A binder for the adapter protein MecA 1/2 from Bacillales faces a twofold chemical problem. The site offers strand edges, whose backbone groups need hydrogen-bond partners, beside helices bearing aromatic and aliphatic side chains. Every structure and outcome here is computed, and none rests on measurement.

Target sequence: MRLERLTVNKIKIFLTSDDLLDRGLSKDDIWKDSIKWHQLFHDMLEEASEEFDVEIQGSVAVEIFSLQAQGMIMIITVDEYIDEDEDEILFDGFVEMQVRVEGRENLLYQFECIEDIIDLSHRLFTLQIYGGSLFSYNHHYYLLMNNIEPSVVESIAAFLSEYGNPSILSTHVLAEYGNLIIENKAVETIKKYFK

Starting minibinder, 82 residues: SEEEVVERVRAVIREAAEYGKDAELVLRFRFNYGDEEGPEIIARLLQLFFLFSNGEISYEEYADRITDVVRQVLRLRERRRQ

Computed backbone of the complex, before any changes:
């Protein structure tokens, strides 16, 4: 098991199936004994807390990365402050799941009208930049461009910025409360049906 | 709604299968550490991931059981509001 401190309140845990076997979990234990799984989780957090001198309490955000044969990455963020008036909705156990290709980035942009997205989509299509997911939320449109190669992130962001603005809105808010209009093929779909 | 979230989770899992070895599934959620339900959900996710990574369950079974965990998280939210 490998532990890494990413920030003052963010811890990364890399865990393999061999790490679980080394902790005394057998195949039979895996199917039958949920208590051992609870103890494993608490032991992992206690080890991280002791190594990095960080108290893990209160609101916890967890990101779990499922690697095929390599293992599991868990990123734990301890949230010491919560704006009770604004963040109550985000606290109620919402769930987001997405595909991530290692070493690639996502961009989220907000747009005032669909016409700007249509114009952008034609331009991106001409440049052979495809994909994206289109949402509507709270009287705005959002385009999520995911799994972008690092070498072209800056240029794609520049094109998006000519038509819209970068958004700090969480993708989990869009997934939970937004209206998904086009999934994963926004640019090519818009190019196909709009002139 | 619960059904919309579940369908999105299933769609994400199908997408990951299409990408193959270069893709990873990312699941994000929040809980209070002092609550029993949060740690139980994580323990279940660890168990499912271990079973999948050791070949004890198929990708399809992993997806179905992950969907069950998602429903558990959504229903926990409902109980806390009552």

The binder pairs its single strand with two target strands, lays helix 2 against the target's W37 and F41, and meets the target's G93 to V99 stretch with helices 1 and 3. Each round makes one substitution in the template, the best design so far.

Round 1 makes E40P in helix 2, where the glutamate rests against the target's H38. Carrying E40P, the binder forms a predicted interaction that about matches that of the template. Proline only grazes H38, and may be tolerated because it lies near the start of the helix. The template is unchanged.

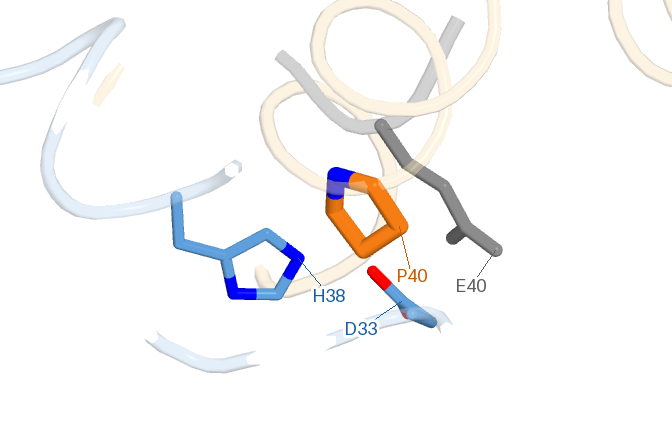
E40P beside target D33 and H38, with the old side chain gray, the new one orange and target residues blue. Only one of the repeated predictions is pictured each time, with dashes for its possible hydrogen bonds; only those that persist from model to model count as bonds in the text.

Round 2 makes E56R, reversing the charge of a loop residue that forms a salt bridge with the target's K27. Predicted verdict for this variant: a roughly equivalent binder. Arginine leans on the target's W31 instead, perhaps offsetting the lost ion pair. It is not carried forward.

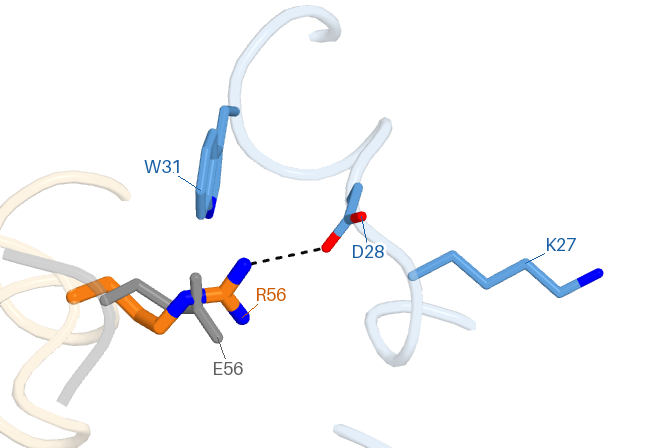
E56R with target K27, D28 and W31.

Round 3 makes R30Y in the strand. The arginine hydrogen-bonds to the target's S59, lies against A61 and F94, and pairs with D79. The R30Y variant is predicted to bind less strongly and is set aside. It cannot be placed reliably on the target, so the loss of arginine's polar contacts is only a possible cause.

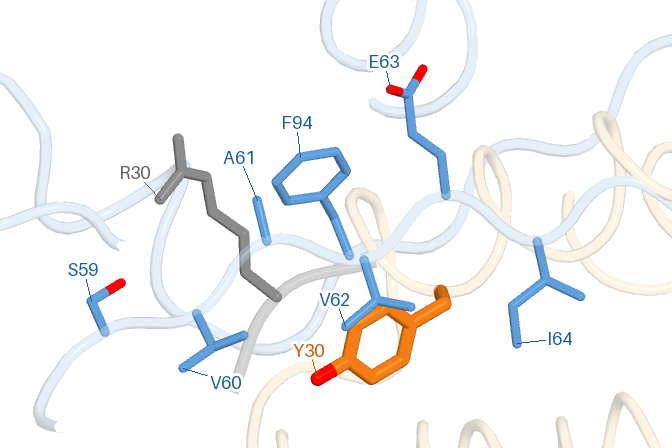
R30Y, laid onto the earlier design's pose, with target S59 through I64 and F94.

Round 4 makes N32D at a strand position touching the target's G58. The computed effect on binding, judged against the template, is about neutral. Aspartate skims the target's G58 and S59, and the binder's R30 loses its salt bridge, suggesting that this ion pair is dispensable. The template keeps asparagine.

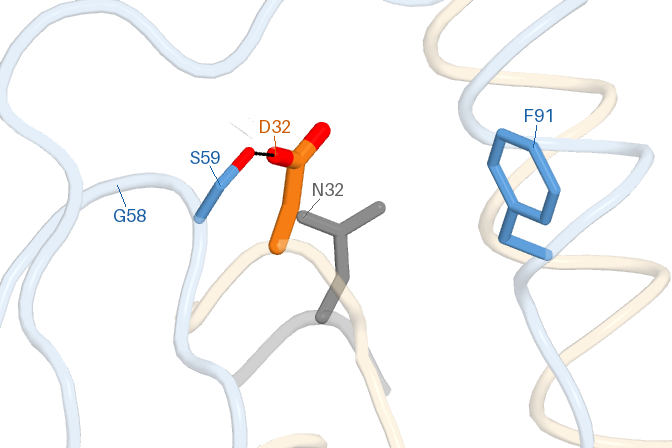
N32D with target G58, S59 and F91.

Round 5 makes S1G at the binder's N-terminus, where serine has no lasting contact with the target. In the presence of S1G, modelled binding appears enhanced, and the variant becomes the template. Glycine makes no lasting contact either, so local chemistry does not explain the gain. Among the shifts elsewhere, the binder's R30 gains a backbone hydrogen bond with target F94, while the binder's Y33 releases target H42.

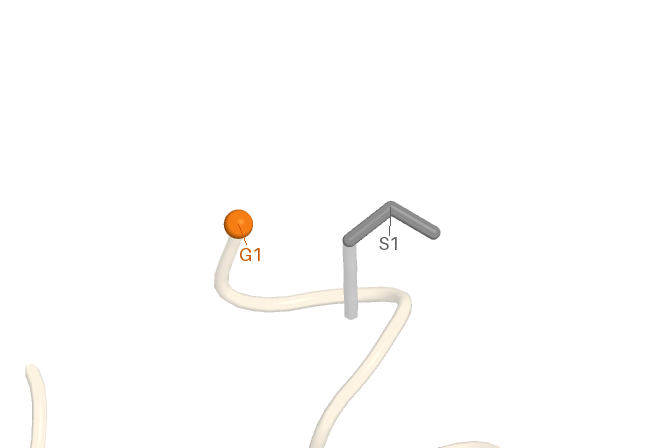
S1G, with no target residue near enough to draw.

Round 6 makes F29Y in the strand, where phenylalanine pairs its backbone with the target's V62 and contacts the side chains of V62 and V95. Carrying F29Y, the binder forms an interaction predicted to be stronger than that of the template. Tyrosine keeps the backbone pairing and settles against the target's F94, while the binder's L27 picks up target V95. Rearranged packing may be the reason, since the hydroxyl has no evident partner on the target. F29Y joins S1G in the template.

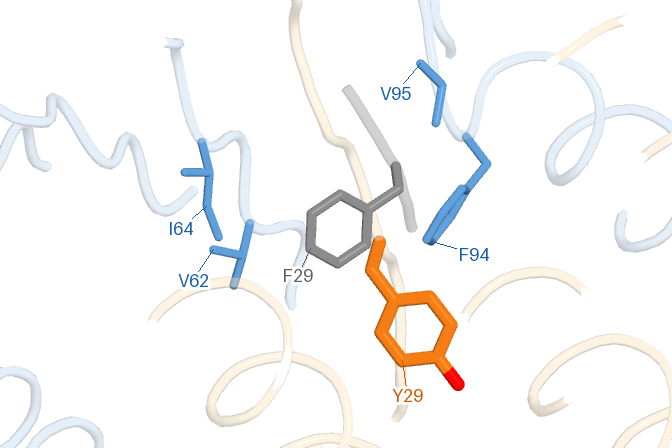
F29Y with target V62, I64, F94 and V95.

Round 7 makes E40V in helix 2, where the glutamate now only brushes the target's H38. Predicted verdict: an essentially equivalent binder. Valine's contact is just as marginal, which, together with the proline result, suggests that this side chain contributes little. Glutamate stays.

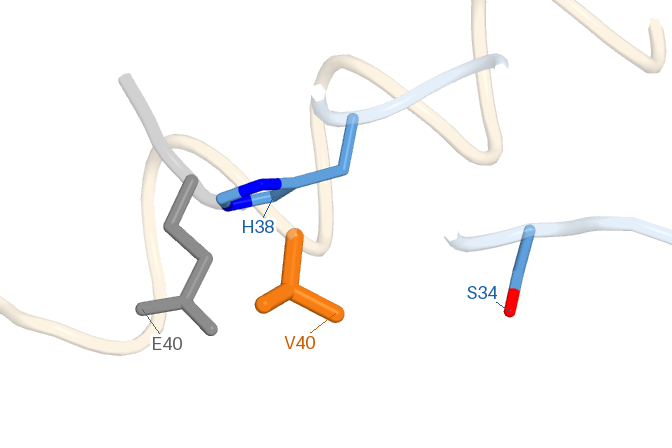
E40V with target S34 and H38.

Round 8 makes L27Y in the strand. The leucine shares a backbone hydrogen bond with the target's I64 and rests on its V95. The L27Y variant is expected to bind less strongly and is dropped. Tyrosine preserves the hydrogen bond but lies against I64 instead of V95, so the ring may be too bulky for the space leucine fills.

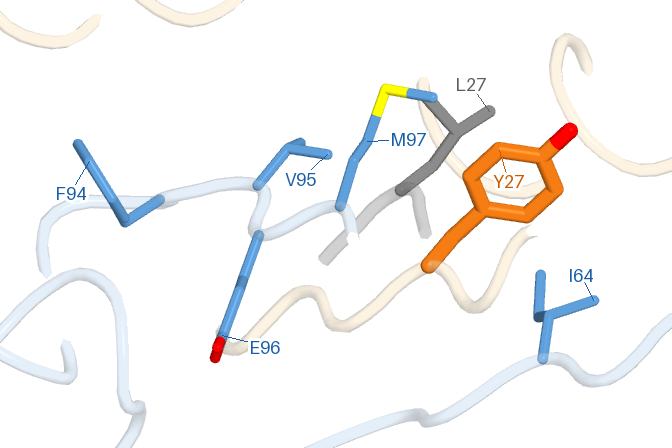
L27Y with target I64 and F94 through M97.

Round 9 makes L46F in helix 2, where leucine sits in a hydrophobic pocket formed by the target's W37, F41, I64 and M72. The predicted effect on binding, judged against the template, is a reduction. Phenylalanine reaches the target's L15 and M44 but loses F41, and the binder's neighbouring L45 comes off target I64. The rigid ring probably fits the pocket poorly, and it is not kept.

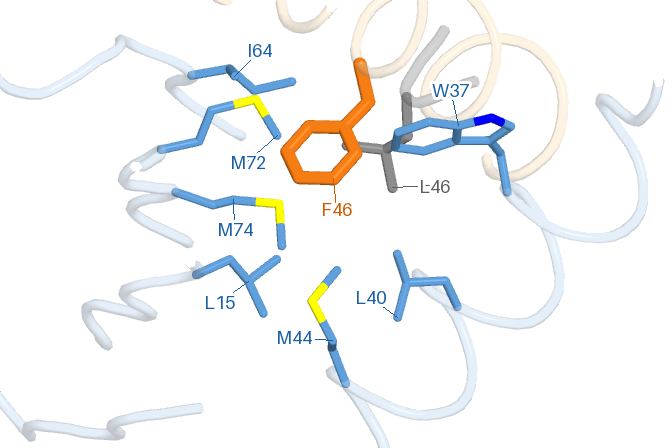
L46F with target L15, W37, L40, M44, I64, M72 and M74.

Round 10 makes R77V in helix 3, where arginine hydrogen-bonds to the backbone of the target's D87 and lies against its F91. In the presence of R77V, computed binding appears diminished. Valine touches only the target's G93, and its short reach and lack of a side-chain donor likely account for the loss. Arginine remains.

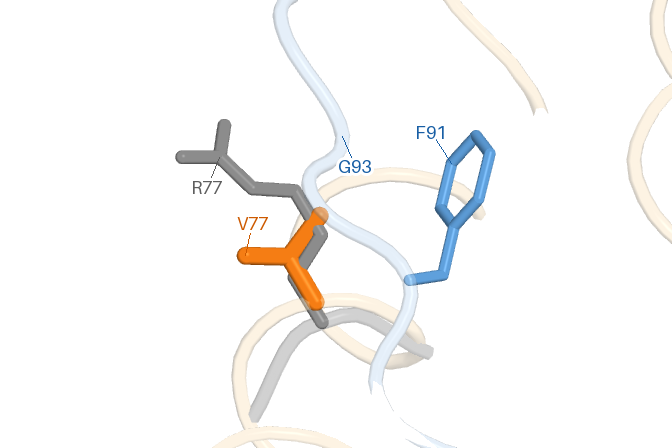
R77V with target F91 and G93, the old binder laid onto the new pose.

Round 11 makes F31M in the strand. The phenylalanine nestles against the target's F41 and V60 and pairs its backbone with V60. Carrying F31M, the binder forms a predicted interaction far weaker than that of the template, which is retained. No dependable binding geometry emerges, but the flat ring may provide an anchor that a flexible chain cannot.

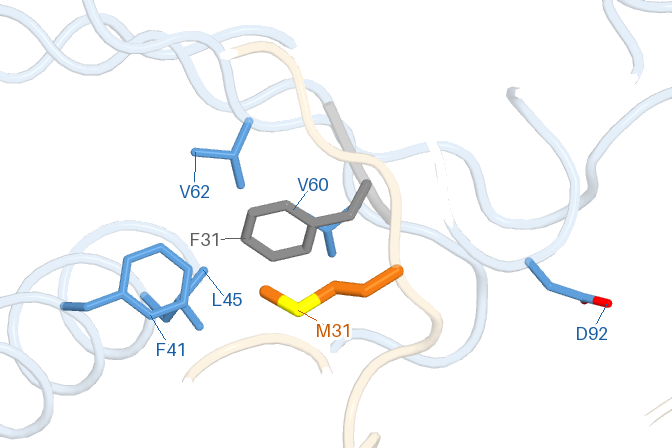
F31M with target F41, L45, V60, V62 and D92.

Round 12 makes R8Y in helix 1, where arginine scarcely reaches the target's D92. Predicted verdict for this variant: a severely impaired binder, not carried forward. Its placement is uncertain, and so faint an original contact does not explain so large a loss.

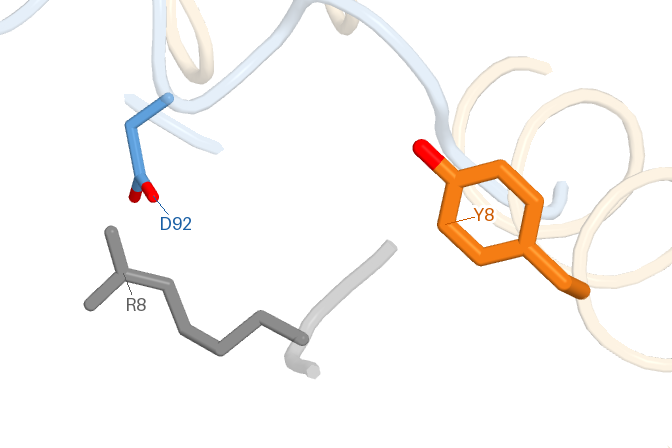
R8Y, laid onto the earlier design's pose, with target D92.

Round 13 makes V26D in the strand, where valine contacts the target's F65 and Q98 and pairs its backbone with target E96. The V26D variant is predicted to bind far less strongly and is discarded. Aspartate still touches both side chains, moves its backbone pairing to Q98, and adds a hydrogen bond to Q98 and a salt bridge with target R100. These probably fail to repay the cost of stripping water from a charge beside F65, and aspartate also suits strands less well than valine.

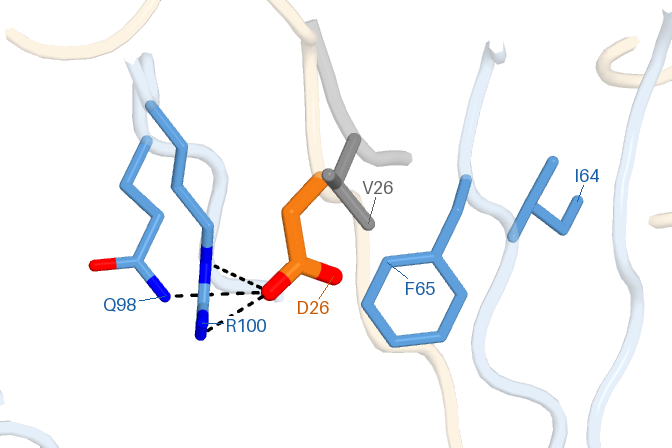
V26D with target I64, F65, Q98 and R100, the old binder laid onto the new pose.

Round 14 makes R30V. In the current template this strand arginine touches the target's A61, L90 and I168 and forms a salt bridge with D87. The modelled effect on binding is a large reduction, so arginine stays. Valine holds no persistent contact, and the binder sits differently on the target. Since tyrosine also fares poorly, the position seems to need arginine's combination of reach and polarity.

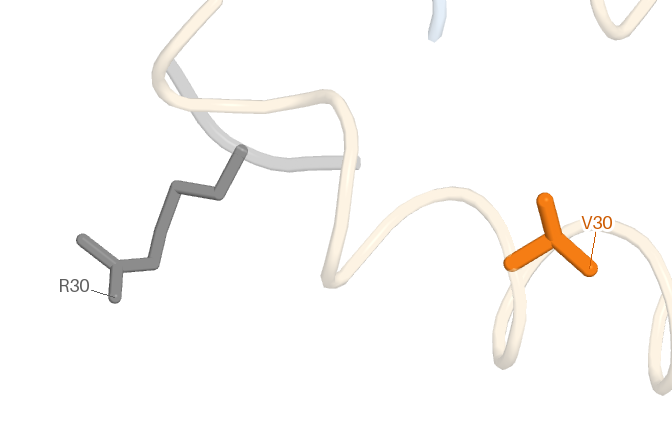
R30V, the old binder laid onto the new pose, with no target residue near enough to draw.

Round 15 makes L46M, replacing the helix 2 leucine that lies among the target's W37, F41, I64 and M72. In the presence of L46M, predicted binding appears greatly enhanced, and the substitution enters the template. Methionine gives up I64, keeps the other partners and adds the target's L40, M44 and M74. Its unbranched, flexible chain plausibly follows the pocket better than either leucine or phenylalanine. The binder's E24 also gains hydrogen bonds to target Q68 and the backbone of S66 and L67.

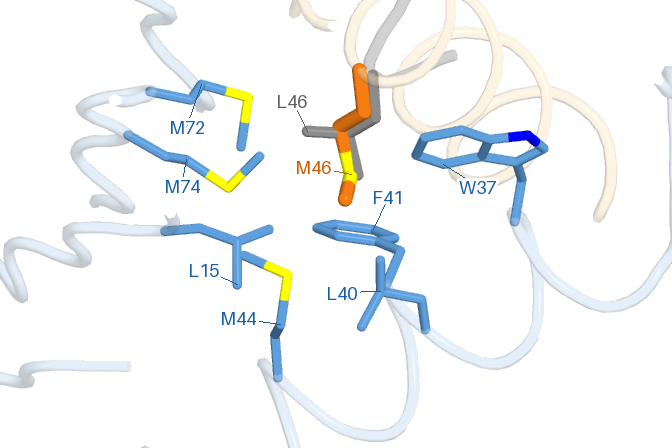
L46M with target L15, W37, L40, F41, M44, M72 and M74.

Round 16 makes R81K in helix 3, where arginine forms a salt bridge with the target's E88. Carrying R81K, the binder forms a computed interaction that roughly matches that of the template. Lysine finds no stable partner, suggesting that this peripheral ion pair adds little. The template is unchanged.

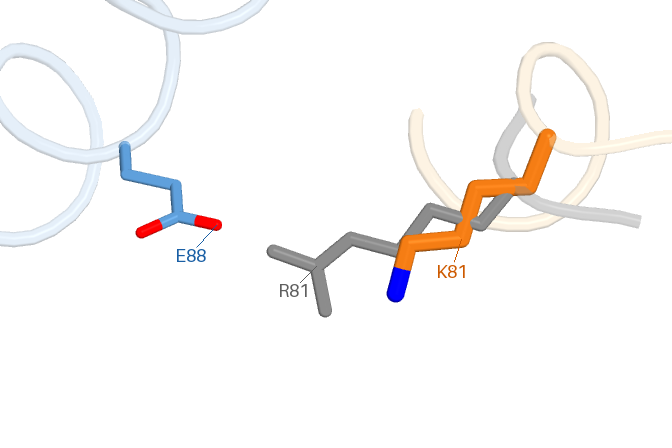
R81K with target E88.

The best design carries S1G, F29Y and L46M. It is predicted to bind far better than the starting design, and its interface is modelled with confidence.

Final sequence: GEEEVVERVRAVIREAAEYGKDAELVLRYRFNYGDEEGPEIIARLMQLFFLFSNGEISYEEYADRITDVVRQVLRLRERRRQ

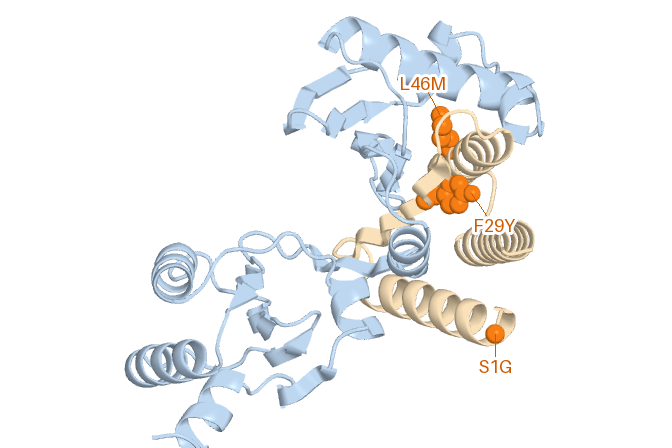
The whole final complex, with the target pale blue, the binder pale orange and the side chains that differ from the start as orange spheres.

The predictions favor a binder whose strand pairs with the target on both sides, along G58 to S66 and along F94 to R100. On that binder strand they prefer nonpolar valine and leucine at 26 and 27, tyrosine at 29 against target F94, a long, charged arginine at 30, and phenylalanine at 31 against target F41 and V60. In helix 2 they favor a flexible hydrophobic side chain at 46, where methionine fills the pocket around target W37 and M72. In helix 3 they favor arginine at 77, which can both lie on target F91 and donate a hydrogen bond.

The predictions argue against aspartate at binder position 26, bulky rings at 27 or 46, loss of the ring at 31, tyrosine or valine at 30, and valine at 77. They also prefer glycine to serine at 1 and arginine to tyrosine at 8, for reasons the contacts leave open. Binder positions 32, 40, 56 and 81 tolerate the substitutions tried, and well-fitted hydrophobic packing appears to count for more than peripheral salt bridges.